Mutating a minibinder against a Vibrio protein

The target is a putative DNA-binding domain-containing protein from Vibrio, and the sequence shown may be one domain of it.

Target sequence: MQQQFSQSILMQNDEALPQIDATSTAEKQARFAVYRNNVYHSLTEALEEIYPVCRQVVGEDFFRMLAGHFIQRYPPTSPILSEYGAQFAEFSRSIPQLSSLPYFSELAQLEYQLLQLTHAADLPVLSITDIQQHLAECADPTQSVWQLTEPCQFWQTSYAVGLIYQAHQPNSAHMIQDIQWDKSEYLLLTKREHYGVFYSLSADEYHLLQRLQQGVTLEQASQNIAPDHFPELFSTLLQKPIIRAILPQ

Starting minibinder: GNLTRQEYEIVTFLALAFAFEEYKKSRSEESINFVREAAKQAEIALKEIPDNKELTEMLKEVKELVS

Structure prediction before any mutation:
Amino acid sequence: MQQQFSQSILMQNDEALPQIDATSTAEKQARFAVYRNNVYHSLTEALEEIYPVCRQVVGEDFFRMLAGHFIQRYPPTSPILSEYGAQFAEFSRSIPQLSSLPYFSELAQLEYQLLQLTHAADLPVLSITDIQQHLAECADPTQSVWQLTEPCQFWQTSYAVGLIYQAHQPNSAHMIQDIQWDKSEYLLLTKREHYGVFYSLSADEYHLLQRLQQGVTLEQASQNIAPDHFPELFSTLLQKPIIRAILPQ
Amino acid sequence: GNLTRQEYEIVTFLALAFAFEEYKKSRSEESINFVREAAKQAEIALKEIPDNKELTEMLKEVKELVS
Repeated sequence: MQQQFSQSILMQNDEALPQIDATSTAEKQARFAVYRNNVYHSLTEALEEIYPVCRQVVGEDFFRMLAGHFIQRYPPTSPILSEYGAQFAEFSRSIPQLSSLPYFSELAQLEYQLLQLTHAADLPVLSITDIQQHLAECADPTQSVWQLTEPCQFWQTSYAVGLIYQAHQPNSAHMIQDIQWDKSEYLLLTKREHYGVFYSLSADEYHLLQRLQQGVTLEQASQNIAPDHFPELFSTLLQKPIIRAILPQ
Repeated sequence: GNLTRQEYEIVTFLALAFAFEEYKKSRSEESINFVREAAKQAEIALKEIPDNKELTEMLKEVKELVS
């Protein structure tokens, strides 16, 4: 009954009506039509909330048309609407009209991941004072192991979706026509002060942090980085609230 | 970007620690030059943060071993 009811709502199929009592068929159909429209409206609003930059890039009317096709293809399987749309990035790759925007799928993936991080648990991070105290207690700070917070995710993109996303934020200094959209980025996604965020990293910073996440020592993580680059790298590391623990070796 | 005082202390301390560890392991001409440059930066920093005991003690150890 629930699957048949879901099909009636999403596929505009009247097969669910027989489970209701012997009231007027026209009245039952009118009530299901109102309910079906409200569900489509709620799902469309959910997608608009998840993908505001994707919506800005393609425009309101086209985005609503995409949402309608997505809802028809991927009916909800959970009442948790913030998780609805997990397949939207993959779905968008099958849409011929989006072939002129090759970055769209990665932009959708970025927006979805940021929302999932916003809903993730808030986890503690070390303050600068905490870090300083831990280092004062190390016999050799180069052998210390720096643990990143659990939400940290590393993503080397194919397109400049970080810049495109930032260009659509309020008070952005970037003009979207100035962005080289086909340039790869090194992104760190995490949670900061209750929101999903990302940082655009240099290649050296990206690989340093990725090695730290693998559990090697600070010295091992710094291999193949020019020593005169260390002060800059350490400063950018400290300015991100992403360290949950420092363990002596 | 501008560093806070605590960030400057940590960055300077880690840079010196790395240079010193590399010197102790390799003793190469390159590592000697590296640790001497890091020691110069630590001396400059200590003019602004003279009460940093950890940096002071590490710099003293570096100067004793690297001379």

The site is mostly helical and draws on two stretches of the target, I128 to W146 and L218 to Q239. The 67-residue binder meets it mainly through helix 1. Below, residues numbered above 100 belong to the target and all others to the binder. All structures and outcomes are computed predictions, with no binding measured. Each trial starts from the baseline, the best design so far, and is compared with it.

Trial 1. A15, in helix 1, only grazes target P231 and F234. What does A15T do?

Result: It is predicted to be strongly advantageous and joins the baseline. Threonine rests against P231, probably filling space that alanine leaves open.

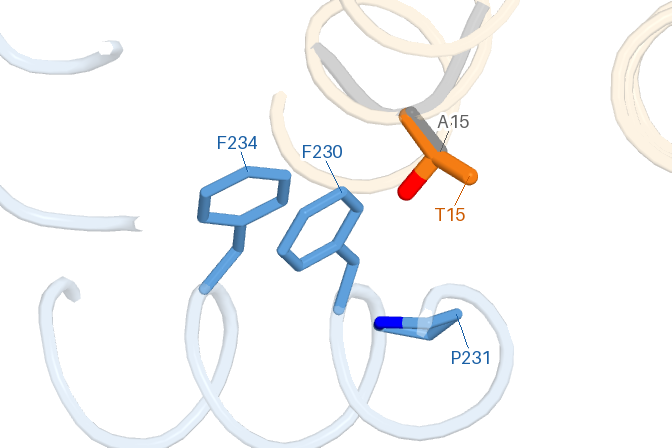
A15T near target F230, P231 and F234, with the old side chain gray, the new one orange and target residues blue. The close-ups each come from a single predicted structure, whose polar contacts are dashed; the text goes by what most predictions agree on, which may be fewer bonds.

Trial 2. Q6, in helix 1, lies against target I128 and T129 and hydrogen-bonds to T129 and Q132. How does Q6R fare?

Result: This mutation is predicted to be severely damaging and is dropped. Arginine retains only the hydrogen bond to T129. Its long, positively charged side chain may be unable to settle against I128.

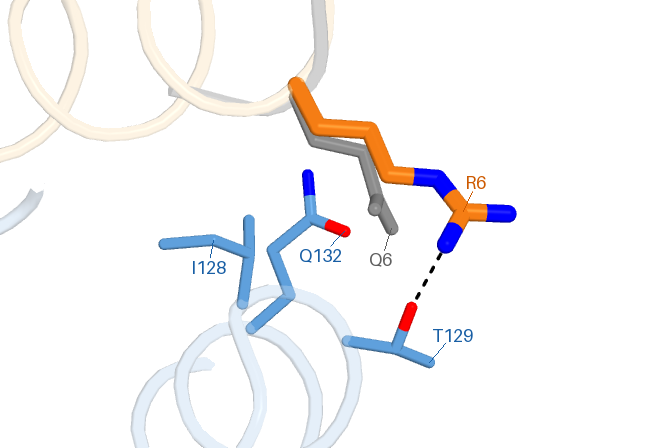
Q6R with target I128, T129 and Q132.

Trial 3. N2, in a loop, makes a backbone hydrogen bond with target Q239. What follows from N2W?

Result: N2W is predicted to be severely damaging, so asparagine stays. The binder can no longer be placed reliably on the target. A backbone contact does not explain why the side chain matters so much.

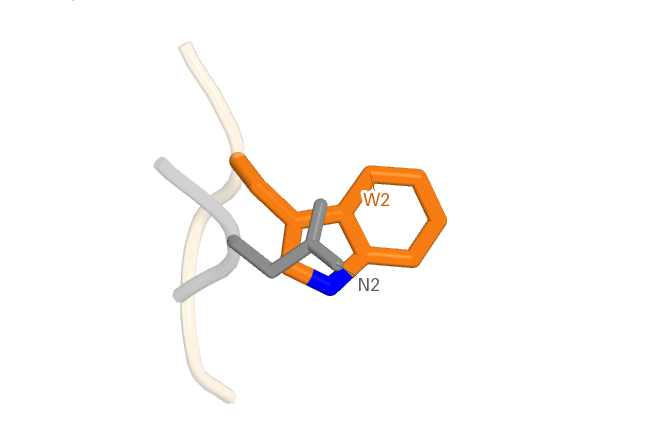
N2W, with no target residue close enough to be drawn.

Trial 4. A17, in helix 1, lightly brushes target P141 and T142. What is the effect of A17E?

Result: Glutamate is predicted to be severely damaging and is not kept. No dependable bound arrangement emerges. One possible cause is repulsion from the nearby acidic D140.

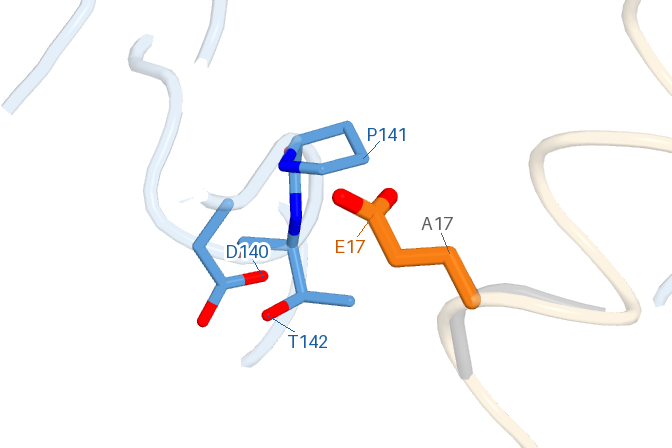
A17E laid onto the earlier design's pose, beside target D140, P141 and T142.

Trial 5. E30, in helix 2, just reaches target P227. Does E30D change the outcome?

Result: It is predicted to be tolerated, with essentially no change, and the baseline stands. The shorter aspartate has no consistent contact with the target, suggesting that the original touch contributes little.

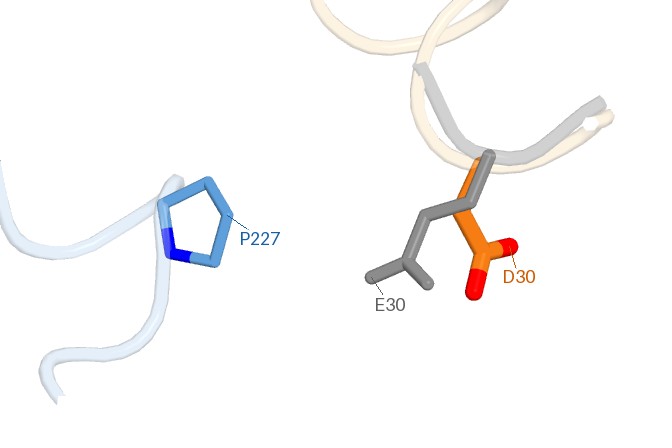
E30D with target P227.

Trial 6. E7, in helix 1, rests on target I128. What happens when E7Q removes its charge?

Result: The change is predicted to be damaging, so E7 remains. Glutamine still rests on I128, and binder I10 gains contact with I131. These contacts do not account for the loss.

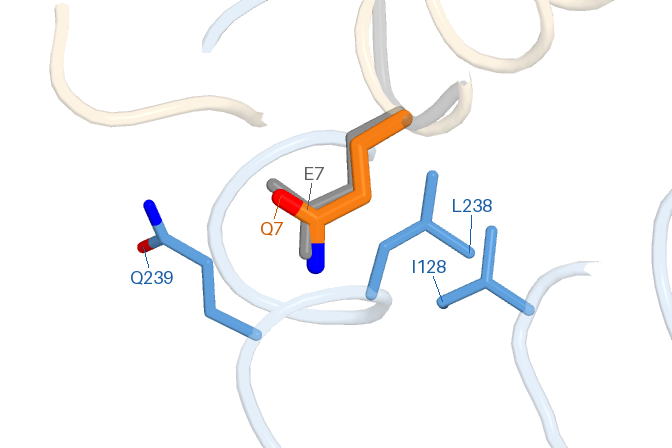
E7Q with target I128, L238 and Q239.

Trial 7. E54, in helix 3, sits against target A136. How does E54T compare?

Result: E54T is predicted to be advantageous and is carried forward with A15T. Threonine only skims A136, so closer contact is not the explanation. Removing a charge beside a nonpolar residue may help.

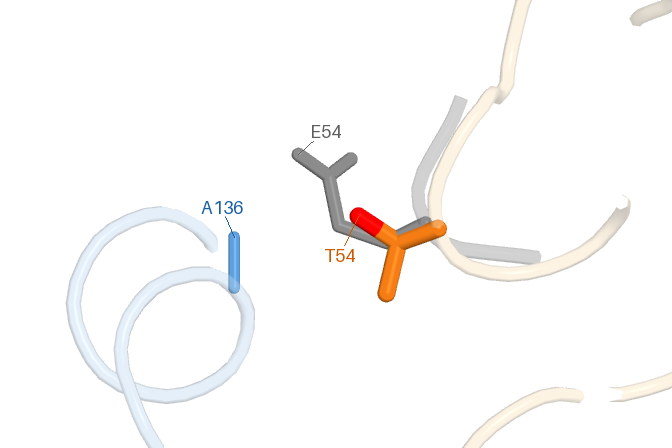
E54T with target A136.

Trial 8. In helix 1, A19 has no lasting target contact, while E21 touches T142 and lies near the similarly charged D140. What do A19Q and E21F do together?

Result: The pair is predicted to be advantageous, and both enter the baseline. Q19 hydrogen-bonds to the backbone of P227, F21 lies against T142 and E219, and binder F34 gains contact with D228. Lost are the hydrogen bond from E7 to Q239, the contact of F18 with S222 and the salt bridge between K25 and E219. The new contacts and relief of charge repulsion plausibly outweigh these losses, but neither mutation can be credited alone.

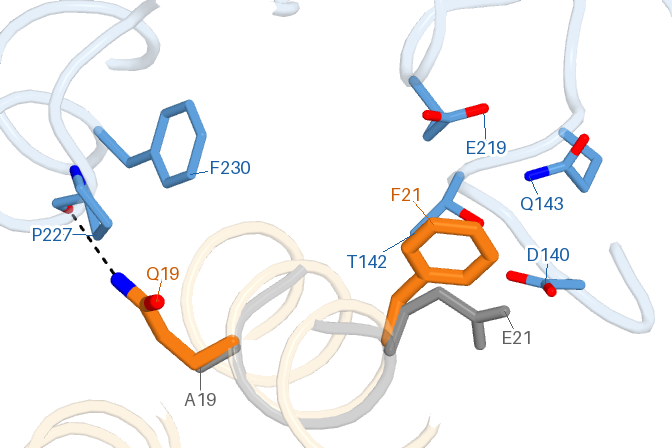
A19Q and E21F with target D140, T142, E219 and P227.

Trial 9. F34, in helix 2, leans on target P227 and D228. What comes of F34V?

Result: Valine is predicted to be damaging, and F34 is retained. V34 makes no persistent target contact, Q19 loses its bond to P227, and F21 shifts from E219 to D140. The links from E7 to Q239 and K25 to E219 return, apparently without compensating. Valine is probably too short to cover the proline as an aromatic ring can.

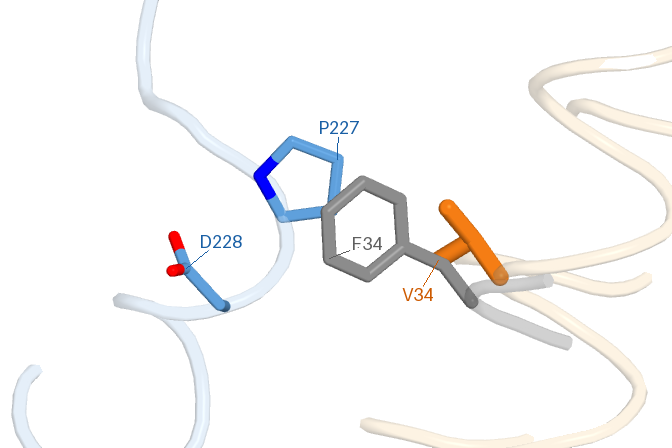
F34V with target P227 and D228.

Trial 10. T15, in helix 1, contacts target P231. How does the design respond to T15I?

Result: T15I is predicted to be damaging and is set aside. Isoleucine reaches both P231 and F234, while E7 gains contact with Q239 and F21 with D140. However, binder V11 loses P231 and S235, and L14 loses W146. The larger side chain may lift its neighbors away, which would make threonine a better fit than either alanine or isoleucine.

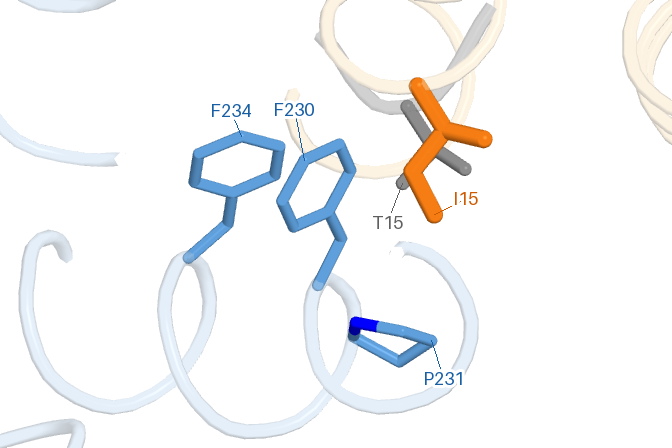
T15I with target F230, P231 and F234.

Trial 11. F18, in helix 1, sits among target T142, L218, E219, F230 and F234. What does F18L do there?

Result: Leucine is predicted to be tolerated, leaving the outcome about level, so the baseline keeps F18. L18 holds the same partners and adds S222. Elsewhere, Q6 settles against T129, T15 against F230 and Q19 against P227, and binder E22 is no longer close to the acidic E219. This largely hydrophobic pocket seems not to require an aromatic ring.

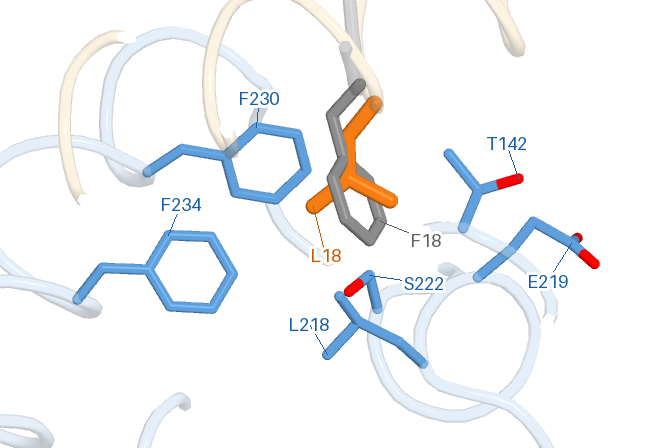
F18L with target T142, L218, E219, S222, F230 and F234.

Trial 12. Q6 touches target I128 and hydrogen-bonds to T129 and Q132, while F34 meets P227 and D228. What is the combined effect of Q6E and F34W?

Result: Together they are predicted to be tolerated, with little net difference, and neither is adopted. E6 keeps I128 and T129 but loses Q132, and W34 keeps the contacts of phenylalanine. E7 also bonds to Q239, and Q19 meets F230. Since both E6 and R6 lack the Q132 bond, arginine's penalty may come from its charge or from losing I128, although the paired mutations here could mask each other.

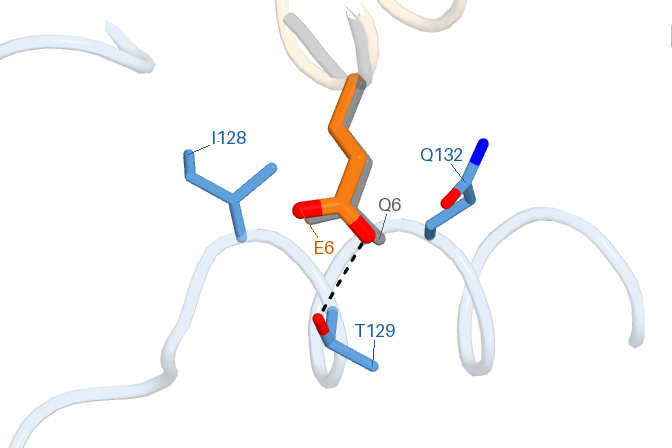
Q6E with target I128, T129 and Q132.

Trial 13. F21, in helix 1, lies along target T142 and E219. How does F21M perform?

Result: It is predicted to be tolerated and roughly neutral, so F21 stays. Methionine touches the same residues, the K25 salt bridge to E219 returns, and E22 is no longer near E219. A flexible nonpolar side chain appears to serve as well as a ring.

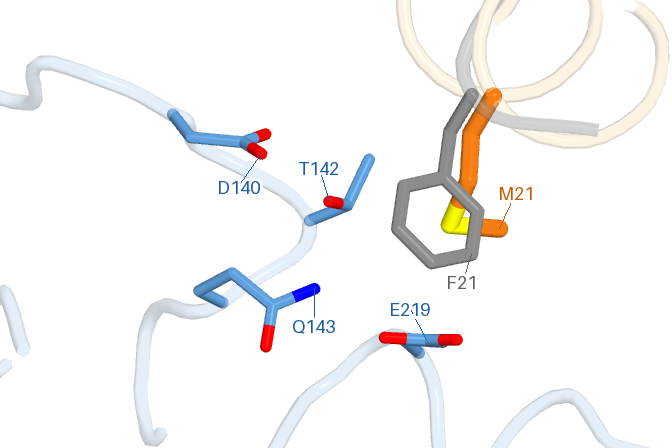
F21M with target D140, T142, Q143 and E219.

Trial 14. N52, in a loop, makes marginal contact with target Q132. What happens with N52M?

Result: Methionine is predicted to be damaging and is discarded. It reaches L135, while E7 gains a bond to Q239, L14 meets P141 and F18 meets S222. The added contacts do not explain the outcome, though asparagine may suit the loop's shape better.

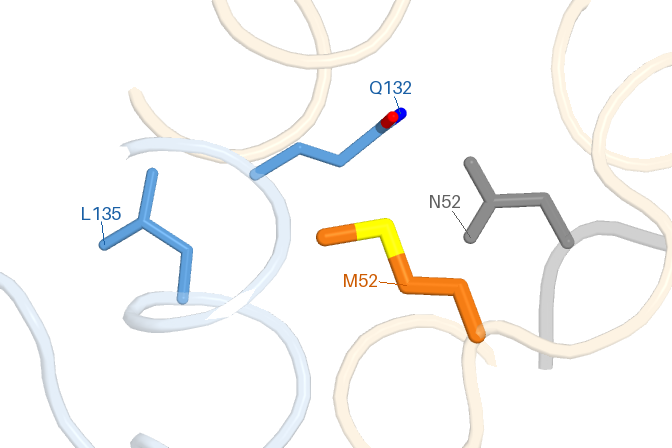
N52M with target Q132 and L135.

Trial 15. A17, in helix 1, now rests against target P141. What does A17Y bring?

Result: Tyrosine is predicted to be tolerated, with no clear gain, and the baseline is unchanged. It hydrogen-bonds to D140 and the backbone of A139 and lies across D140, P141 and T142. E7 also links to Q239, Q19 to F230 and K25 to E219. Room for so large a residue suggests that the trouble with A17E is charge rather than size.

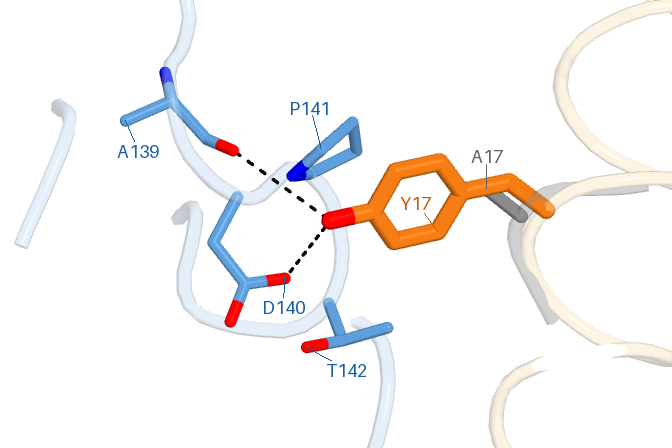
A17Y with target A139, D140, P141 and T142.

The best design overall is the baseline set in trial 8, carrying A15T, A19Q, E21F and E54T. This combination is predicted to be strongly advantageous over the start, and its interface is modelled with confidence.

Final sequence: GNLTRQEYEIVTFLTLAFQFFEYKKSRSEESINFVREAAKQAEIALKEIPDNKTLTEMLKEVKELVS

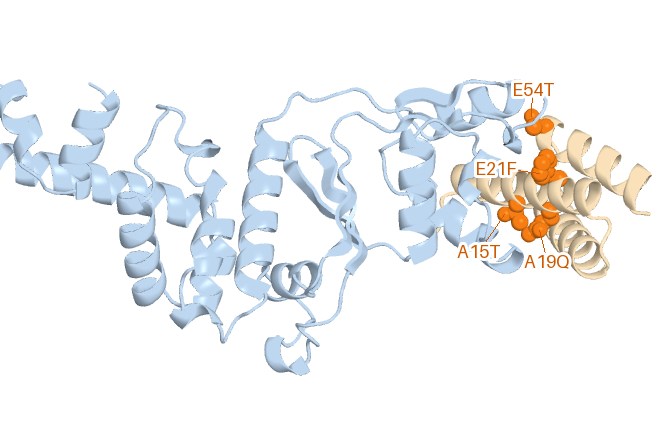
The final complex, with the target pale blue, the binder pale orange and side chains that differ from the start as orange spheres.

Against this target, the predictions favor a nonpolar face on binder helix 1. I10, V11, F13, L14 and F18 cover a surface that includes target L135, P141, W146, F234 and L238. Of these binder positions only 18 is varied, and leucine serves about equally there. Position 15 does best with the modest bulk of threonine. Glutamine at 19 is favored in combination with phenylalanine or methionine at 21, as is an aromatic residue at 34 that reaches target P227.

Around that face, the predictions favor polar residues: asparagine at 2 and 52, glutamine at 6, glutamate at 7 and threonine at 54. They disfavor an acid at 17 beside target D140, arginine at 6, glutamine at 7, isoleucine at 15, valine at 34, and tryptophan at 2 or methionine at 52 in the loops. Extra contacts alone do not reliably improve predicted binding.